# Side-chain replacements in a nanobody against an integrase arm-type domain

The target is an integrase arm-type DNA-binding domain-containing protein from Gammaproteobacteria.

Target sequence: MEKRFKFTTTKIASLPPNDPDSRSTEAEYSCSELSGFKILVGKNGRKKWLVRYTLNGKKGSASLGIFPALLRNSMEL

Starting nanobody, numbered sequentially along the chain: QLQLVESGGGLVQAGGSMRLSCAASGFAFDVYVGWHRQAPGKQRELVAKIFVGRPSYDDSVKGRFTISRDNTKNTVYLQMNSLKVEDTAVYYCAAYAITEDDIGWYWGQGTQVTVSS

Folding the sequences together gives this model.
């Protein structure tokens, strides 16, 4: 499974749970269309939106919610 | 119906001000939204963006343009001050968005900004 691909709902939904024997809590997949945009898949299969960025030379990240929804102040469902 | 609609363009004298609006239907501006512009005979260029809540600007507009977001109206603005003839272009709103059906880039149809000397 490629770790960098064009994100689609179908492909993300089909991503396997992270290997239970992995030292990493989550498997990280990168969006090919927007640098820094990620989906993280836990050992229970939970999928989390994340952005990794560099601002003024410092690295950071922001969680954007749980797939398929985004965490936001005014998002309507 | 997933769409971006720009408004607010028009004719303005050099030194003047103008505010562009970009309203989204069917998705939110949580990941990426930006203003791009294309002048006649030139390639489209990024002017300003908000990426995960963080604004940034092309050097040519720093200090003159401000991008902002009003989440209650699901609208992004570009406040353009101290306008120059060189700012004349079609201005496009672009977003990278996640919807229930799709993930990808969305573009508006553009709004003309003409700065006269």
């Amino acid at each position: 499974m490629e770790k960098r691909f064009k994100f689609t709902t179908t492909k993300i939904a089909s991503l396997p749970p992270n290997d239970p024997d992995s030292r990493s809590t989550e498997a990280e997949y990168s969006c090919s269309e927007l640098s820094g945009f990620k989906i993280l898949v836990g050992k229970n299969g939970r999928k989390k939106w994340l952005v990794r960025y560099t601002l003024n030379g410092k690295k950071g990240s922001a969680s954007l919610g749980i797939f398929p929804a985004l965490l936001r102040n005014s998002m309507e469902l | 119906q997933l769409q971006l609609v720009e408004s607010g363009g028009g004719l303005v004298q050099a030194g003047g001000s103008m505010r562009l609006s970009c309203a989204a239907s069917g998705f939110a501006f949580d990941v990426y939204v930006g203003w791009h512009r294309q002048a006649p005979g030139k390639q489209r260029e990024l002017v300003a963006k908000i990426f995960v809540g963080r604004p940034s600007y092309d050097d040519s507009v720093k200090g003159r343009f401000t991008i902002s977001r009003d989440n209650t109206k699901n609208t992004v603005y570009l406040q353009m001050n101290s306008l120059k003839v060189e700012d004349t272009a079609v201005y496009y709103c672009a977003a990278y968005a996640i919807t229930e059906d799709d993930i990808g880039w969305y573009w508006g149809q553009g709004t003309q900004v003409t700065v006269s000397s």

All structures and binding changes here are computed predictions rather than measurements.

## Aspartate 30 to glutamate

The binder's Asp30, in CDR1, touches target Leu70 and forms a salt bridge with Arg72. Is glutamate here affinity-enhancing, affinity-reducing or neutral?

It is predicted to be neutral, so the starting design remains the parent, the best design so far. Glu30 trades both contacts for one with target Leu71, suggesting that the salt bridge is dispensable.

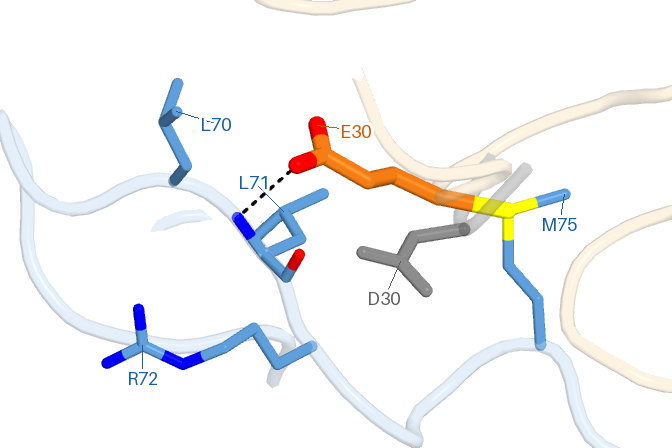
Aspartate 30 (gray) to glutamate (orange), with target Leu70, Leu71, Arg72 and Met75 in blue. Throughout, dashed lines are the polar contacts of just the one model drawn; the text follows the consensus of the predictions, so the two can differ.

## Arginine 54 to isoleucine

Arg54 in CDR2 lies against target Tyr53 and Leu55, hydrogen-bonding to the tyrosine. Would isoleucine be a step backward?

No, it is a predicted step forward, and this candidate becomes the parent. Ile54 touches both residues without the hydrogen bond, so this patch probably prefers a compact hydrophobic group to a long, charged one.

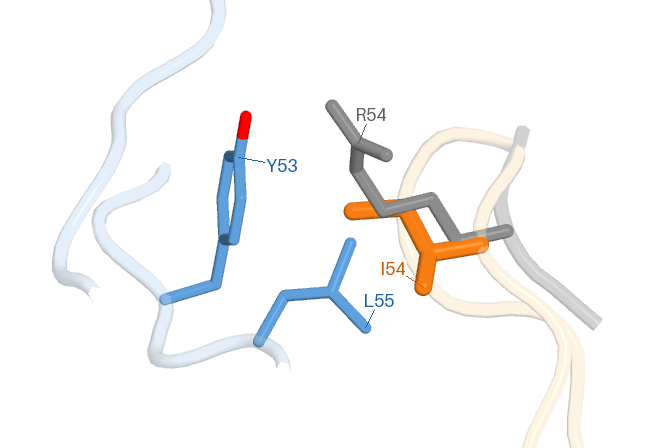
Arginine 54 to isoleucine, beside target Tyr53 and Leu55.

## Valine 33 to isoleucine

Val33 in CDR1 has no consistent target contact. Would isoleucine strengthen the binder's grip?

Yes, modelled binding strengthens, and the replacement is carried forward. Ile33 also lacks a consistent contact, but binder Phe29 now reaches target Leu64, and binder Val31 reaches target Leu34. The extra bulk may act indirectly by adjusting the loop.

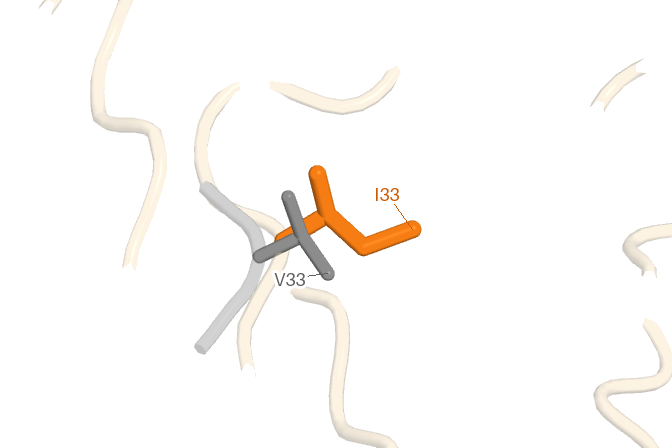
Valine 33 to isoleucine, with no target residue near enough to draw.

## Tyrosine 96 to isoleucine

Tyr96 in CDR3 nestles among target Cys31, Glu33, Leu34 and Phe37, hydrogen-bonding to Glu33. Does the isoleucine candidate show enhanced affinity over the parent?

No, predicted affinity is greatly diminished. No reliable bound arrangement emerges, perhaps because a short, branched side chain cannot fill the ring's space.

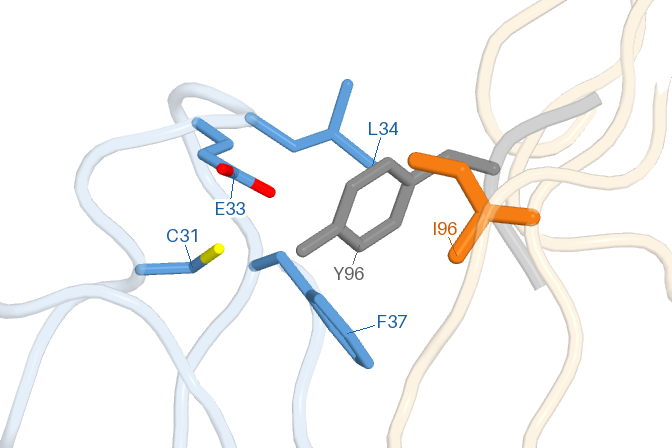
Tyrosine 96 to isoleucine, among target Cys31, Glu33, Leu34 and Phe37.

## Isoleucine 103 to leucine

Ile103 in CDR3 contacts target Phe7, Thr8 and Trp49. What is the call on leucine: keep, cut or indifferent?

Cut; computed binding worsens sharply. Leu103 retains those partners and adds target Phe37, while binder Ile54 loses target Leu55. Branching may matter, but the contacts do not explain so large a decline.

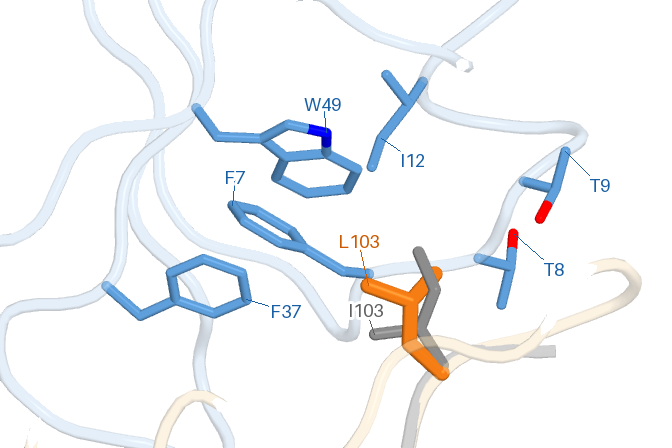
Isoleucine 103 to leucine, with target Phe7, Thr8, Phe37 and Trp49.

## Valine 52 to methionine

Val52 in CDR2 rests against target Val51 and Leu64. Does binding drop with methionine?

Yes, it is predicted to drop. Met52 keeps the same partners, and binder Ile103 even gains a backbone hydrogen bond to target Lys6. A longer, flexible chain may be costly to hold where valine already fits.

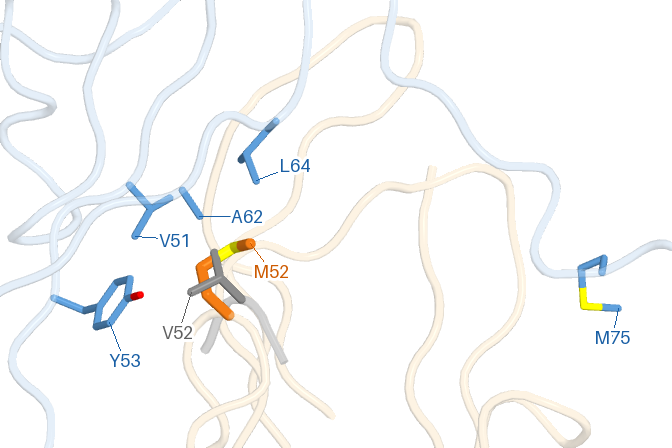
Valine 52 to methionine, near target Val51, Ala62 and Leu64.

## Aspartate 30 to isoleucine

In the current parent, Asp30 only grazes target Asn73 and Met75. Does isoleucine count as affinity-enhancing, affinity-reducing or neutral?

It is affinity-enhancing in the model and joins the parent. Binder Ile30, Ile33 and Val76 all engage target Met75, although binder Ile98 loses target Leu70. Exchanging a charge for hydrocarbon probably lets a hydrophobic cluster form around the methionine.

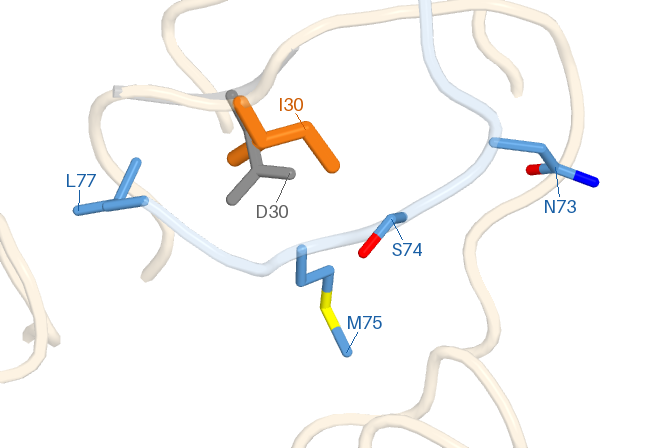
Aspartate 30 to isoleucine, with target Asn73, Met75 and Leu77.

## Glutamate 100 to aspartate

Glu100 in CDR3 leans on target Leu71. Would aspartate set the binder back?

No, the prediction is more like standing still, and the parent stays. Asp100 has no lasting contact. Binder Phe29 gains target Leu70, while some packing against target Leu64 and Met75 disappears, changes that may roughly cancel.

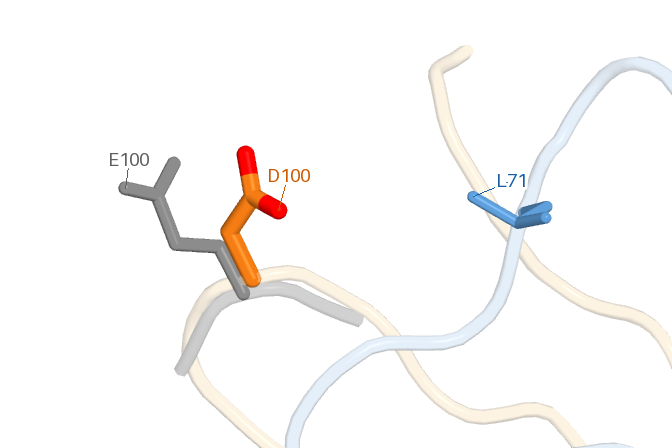
Glutamate 100 to aspartate, beside target Leu71.

## Alanine 28 to aspartate

Ala28 in CDR1 shares a backbone-to-backbone hydrogen bond with target Arg72. Would aspartate tighten the grip?

No, the modelled grip weakens greatly. The backbone bond moves to target Ser74, and binder Glu100 loses target Leu71. Despite gains at target Leu70 and Glu33, the larger, charged group seems to shift this target loop unfavorably.

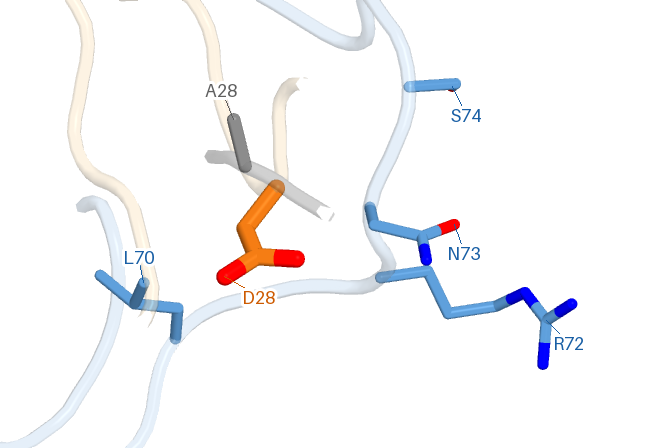
Alanine 28 to aspartate, near target Arg72, Asn73 and Ser74.

## Alanine 28 to serine

The parent retains Ala28 and its backbone bond to target Arg72. Does serine enhance affinity?

No, expected affinity is diminished. Ser28 only brushes the target loop, and binder Ile30, Ile33 and Val76 lose target Met75, though binder Trp105 gains a bond to target Glu33. Even a small polar group apparently disturbs the backbone pairing.

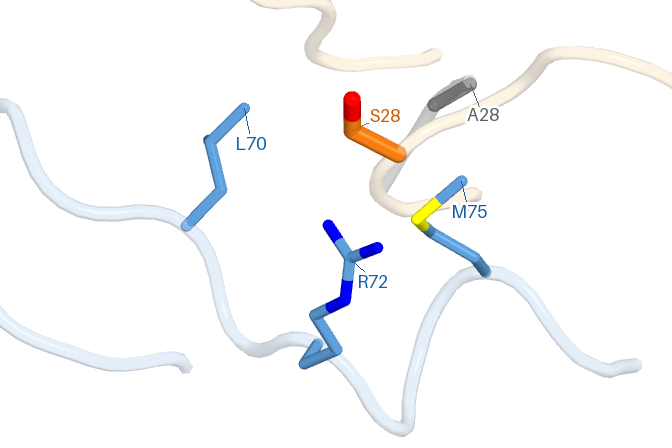
Alanine 28 to serine, with target Leu70, Arg72 and Met75.

## Tyrosine 96 to lysine

Binder Tyr96 contacts the target's acidic Glu33 as well as Cys31, Leu34 and Phe37. Is lysine a keep, a cut or a matter of indifference?

Cut; predicted binding is far worse, and the complex cannot be placed with confidence. Any attraction to Glu33 probably cannot repay losing the ring and putting a charge among hydrophobic residues.

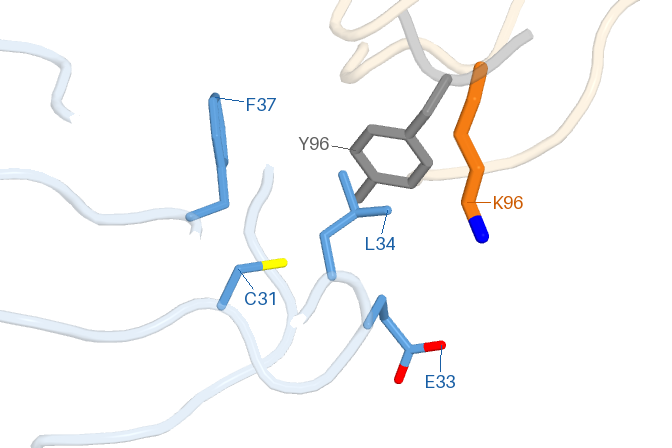
Tyrosine 96 to lysine, among target Cys31, Glu33, Leu34 and Phe37.

## Phenylalanine 51 to leucine

The binder's Phe51, in CDR2, presses against target Leu34 and Val51. Does binding fall with leucine?

No, computed binding climbs, making this the new parent. Leu51 keeps only target Val51, but binder Phe27 gains target Asn73, binder Val52 gains target Leu64, and binder Trp105 hydrogen-bonds to the target's Glu33 backbone. A smaller hydrophobic group may let the surrounding surfaces settle together.

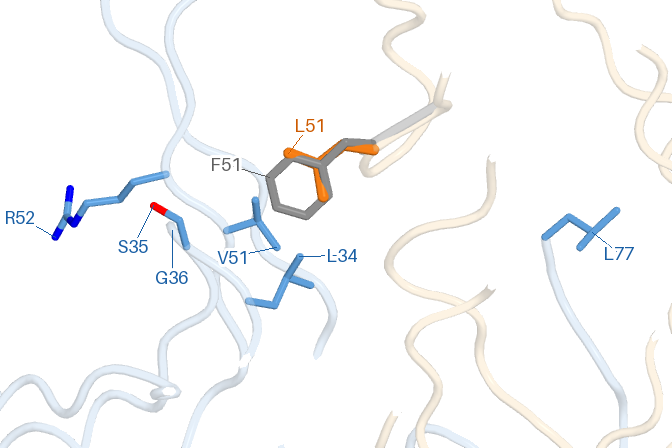
Phenylalanine 51 to leucine, near target Leu34 and Val51.

## Tyrosine 96 to phenylalanine

Binder Tyr96 combines ring packing with a hydrogen bond to target Glu33. Is phenylalanine affinity-enhancing, affinity-reducing or neutral?

It is neutral in the prediction, so tyrosine stays. Phe96 loses the hydrogen bond but still contacts target Cys31, Glu33, Leu34 and Phe37, which suggests that the ring matters more than the hydroxyl.

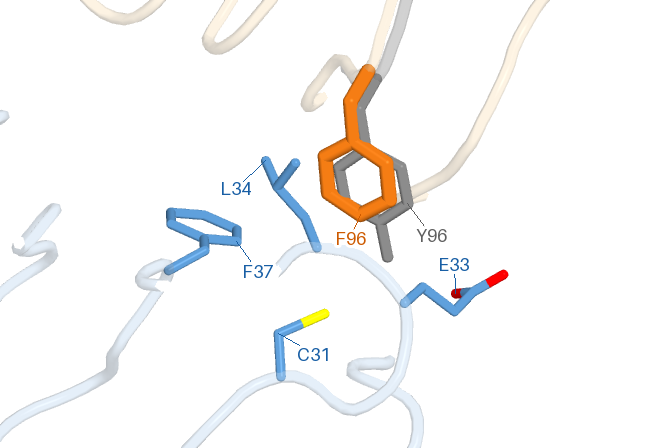
Tyrosine 96 to phenylalanine, among target Cys31, Glu33, Leu34 and Phe37.

## Tryptophan 105 to lysine

Trp105 in CDR3 covers target Glu33 and Leu34 and hydrogen-bonds to the Glu33 backbone. Would lysine be a step backward?

Yes, modelled binding worsens greatly. Lys105 finds no stable partner despite the nearby acid. A flexible, charged chain probably cannot reproduce the indole's broad face and fixed hydrogen-bond donor.

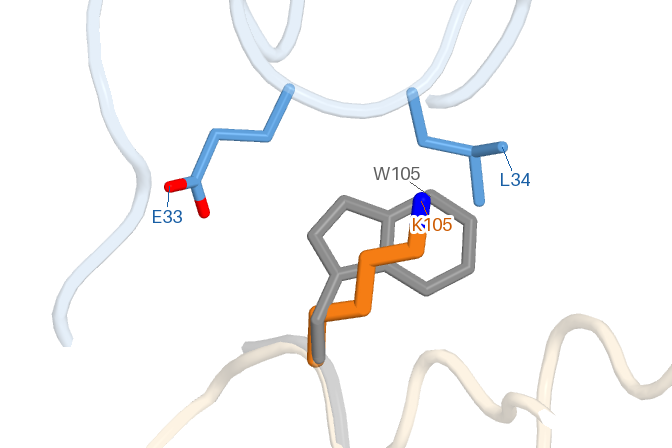
Tryptophan 105 to lysine, beside target Glu33 and Leu34.

## Isoleucine 54 to leucine

Binder Ile54 now sits against target Tyr53 alone. Would leucine strengthen the hold?

No, predicted binding stays roughly where it is, and isoleucine remains. Leu54 also meets Tyr53, so either hydrophobic shape seems adequate, even though binder Ile30 loses target Met75.

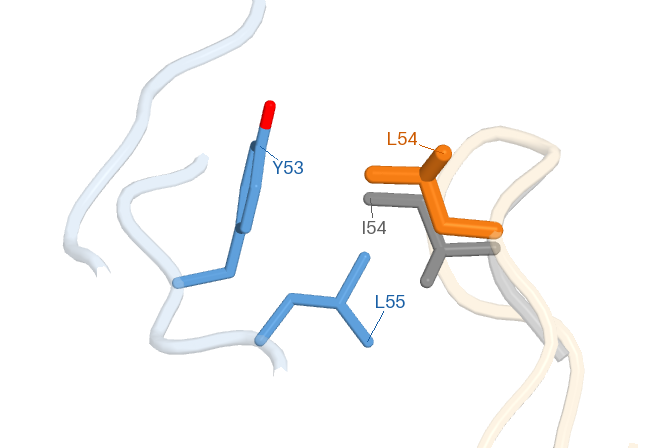
Isoleucine 54 to leucine, with target Tyr53 and Leu55.

## Tyrosine 96 to arginine

Binder Tyr96 still occupies the site lined by target Cys31, Glu33, Leu34 and Phe37. Does the arginine candidate show higher affinity than the parent?

No, computed affinity is much lower, with no dependable binding geometry. Arginine's tip is flat, but its charge and flexible stem probably make it a poor substitute for an aromatic ring.

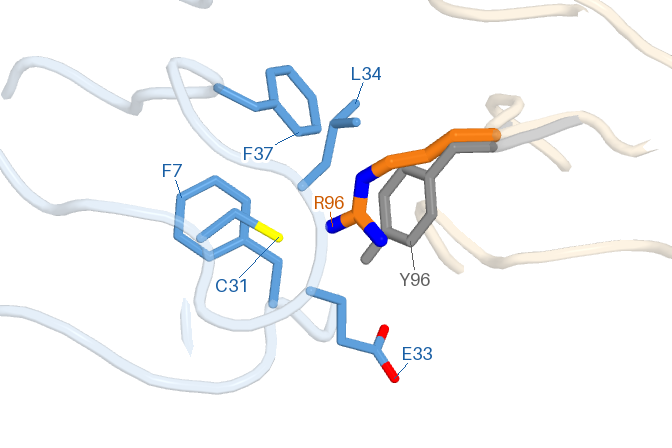
Tyrosine 96 to arginine, overlaid on the parent's pose with target Cys31, Glu33, Leu34 and Phe37.

## Tyrosine 96 to leucine

The partners of binder Tyr96 include the target's hydrophobic Leu34 and Phe37. What is the verdict on leucine: keep, cut or indifferent?

Cut; expected binding falls steeply. Leu96 retains target Glu33, Leu34 and Phe37 but misses Cys31, and binder Trp105 loses target Leu34. Hydrophobicity alone appears insufficient without the ring's reach and flatness.

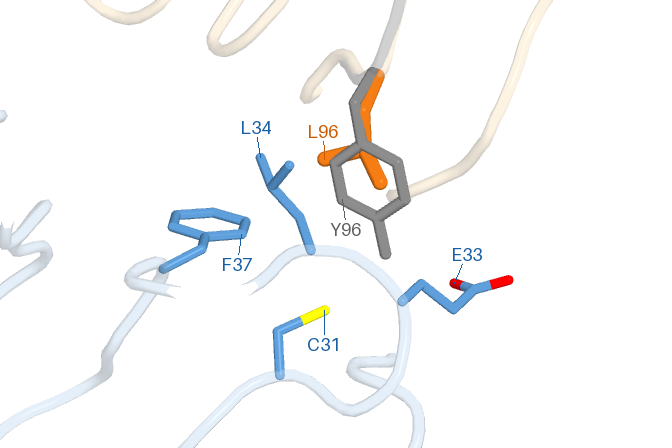
Tyrosine 96 to leucine, among target Cys31, Glu33, Leu34 and Phe37.

## Glycine 104 to threonine

Gly104 in CDR3 just skims target Glu33. Does binding drop with threonine?

No, it holds steady in the model, and the parent is unchanged. Thr104 lightly touches target Lys6 and Glu33. Binder Asp102 gains a salt bridge to Lys6, which may be too exposed to add much.

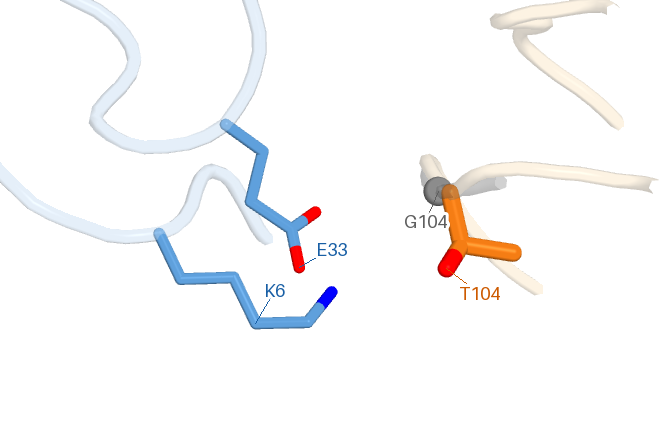
Glycine 104 to threonine, near target Lys6 and Glu33.

## Threonine 99 to phenylalanine

Thr99 in CDR3 makes glancing contact with target Leu71. Does phenylalanine enhance affinity, reduce it or leave it alone?

Predicted affinity is about the same, so threonine stays. Phe99 also hardly reaches Leu71, suggesting that the ring finds little surface to cover.

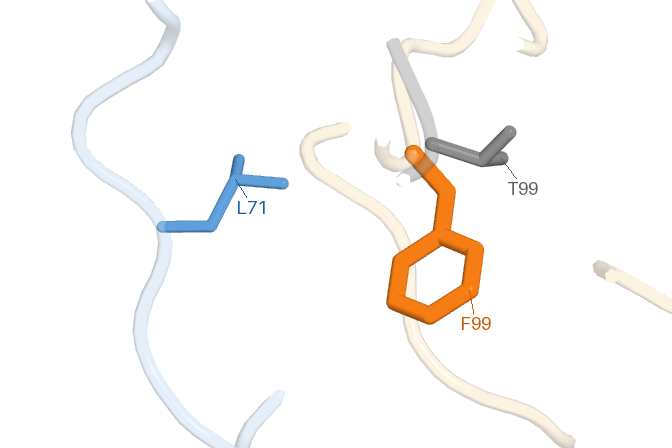
Threonine 99 to phenylalanine, beside target Leu71.

## The final design and what the target favors

The best design combines aspartate 30 to isoleucine, valine 33 to isoleucine, phenylalanine 51 to leucine and arginine 54 to isoleucine. It is predicted to bind far better than the start, with a confidently modelled interface.

Final sequence: QLQLVESGGGLVQAGGSMRLSCAASGFAFIVYIGWHRQAPGKQRELVAKILVGIPSYDDSVKGRFTISRDNTKNTVYLQMNSLKVEDTAVYYCAAYAITEDDIGWYWGQGTQVTVSS

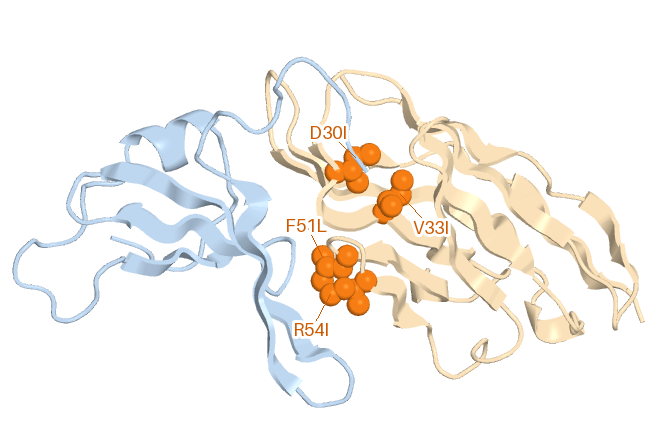
The final complex, with the target pale blue, the binder pale orange and the changed side chains as orange spheres.

The predictions favor a largely hydrophobic interface anchored in CDR3. Binder position 96 needs tyrosine or phenylalanine against target Cys31, Glu33, Leu34 and Phe37. Binder Trp105 covers Glu33 and Leu34 alongside it, and binder Ile103 meets target Phe7 and Thr8.

In the other loops, they favor modest aliphatic side chains: Ile30 against target Met75 and Leu77, Leu51 and Val52 against target Val51, and isoleucine or leucine at 54 against target Tyr53. Binder Ile33 appears to help indirectly, and alanine suits position 28.

They argue against aliphatic or positively charged residues at binder position 96, lysine at 105, leucine at 103, methionine at 52, and aspartate or serine at 28. The replacements tried at 99, 100 and 104 bring no predicted gain.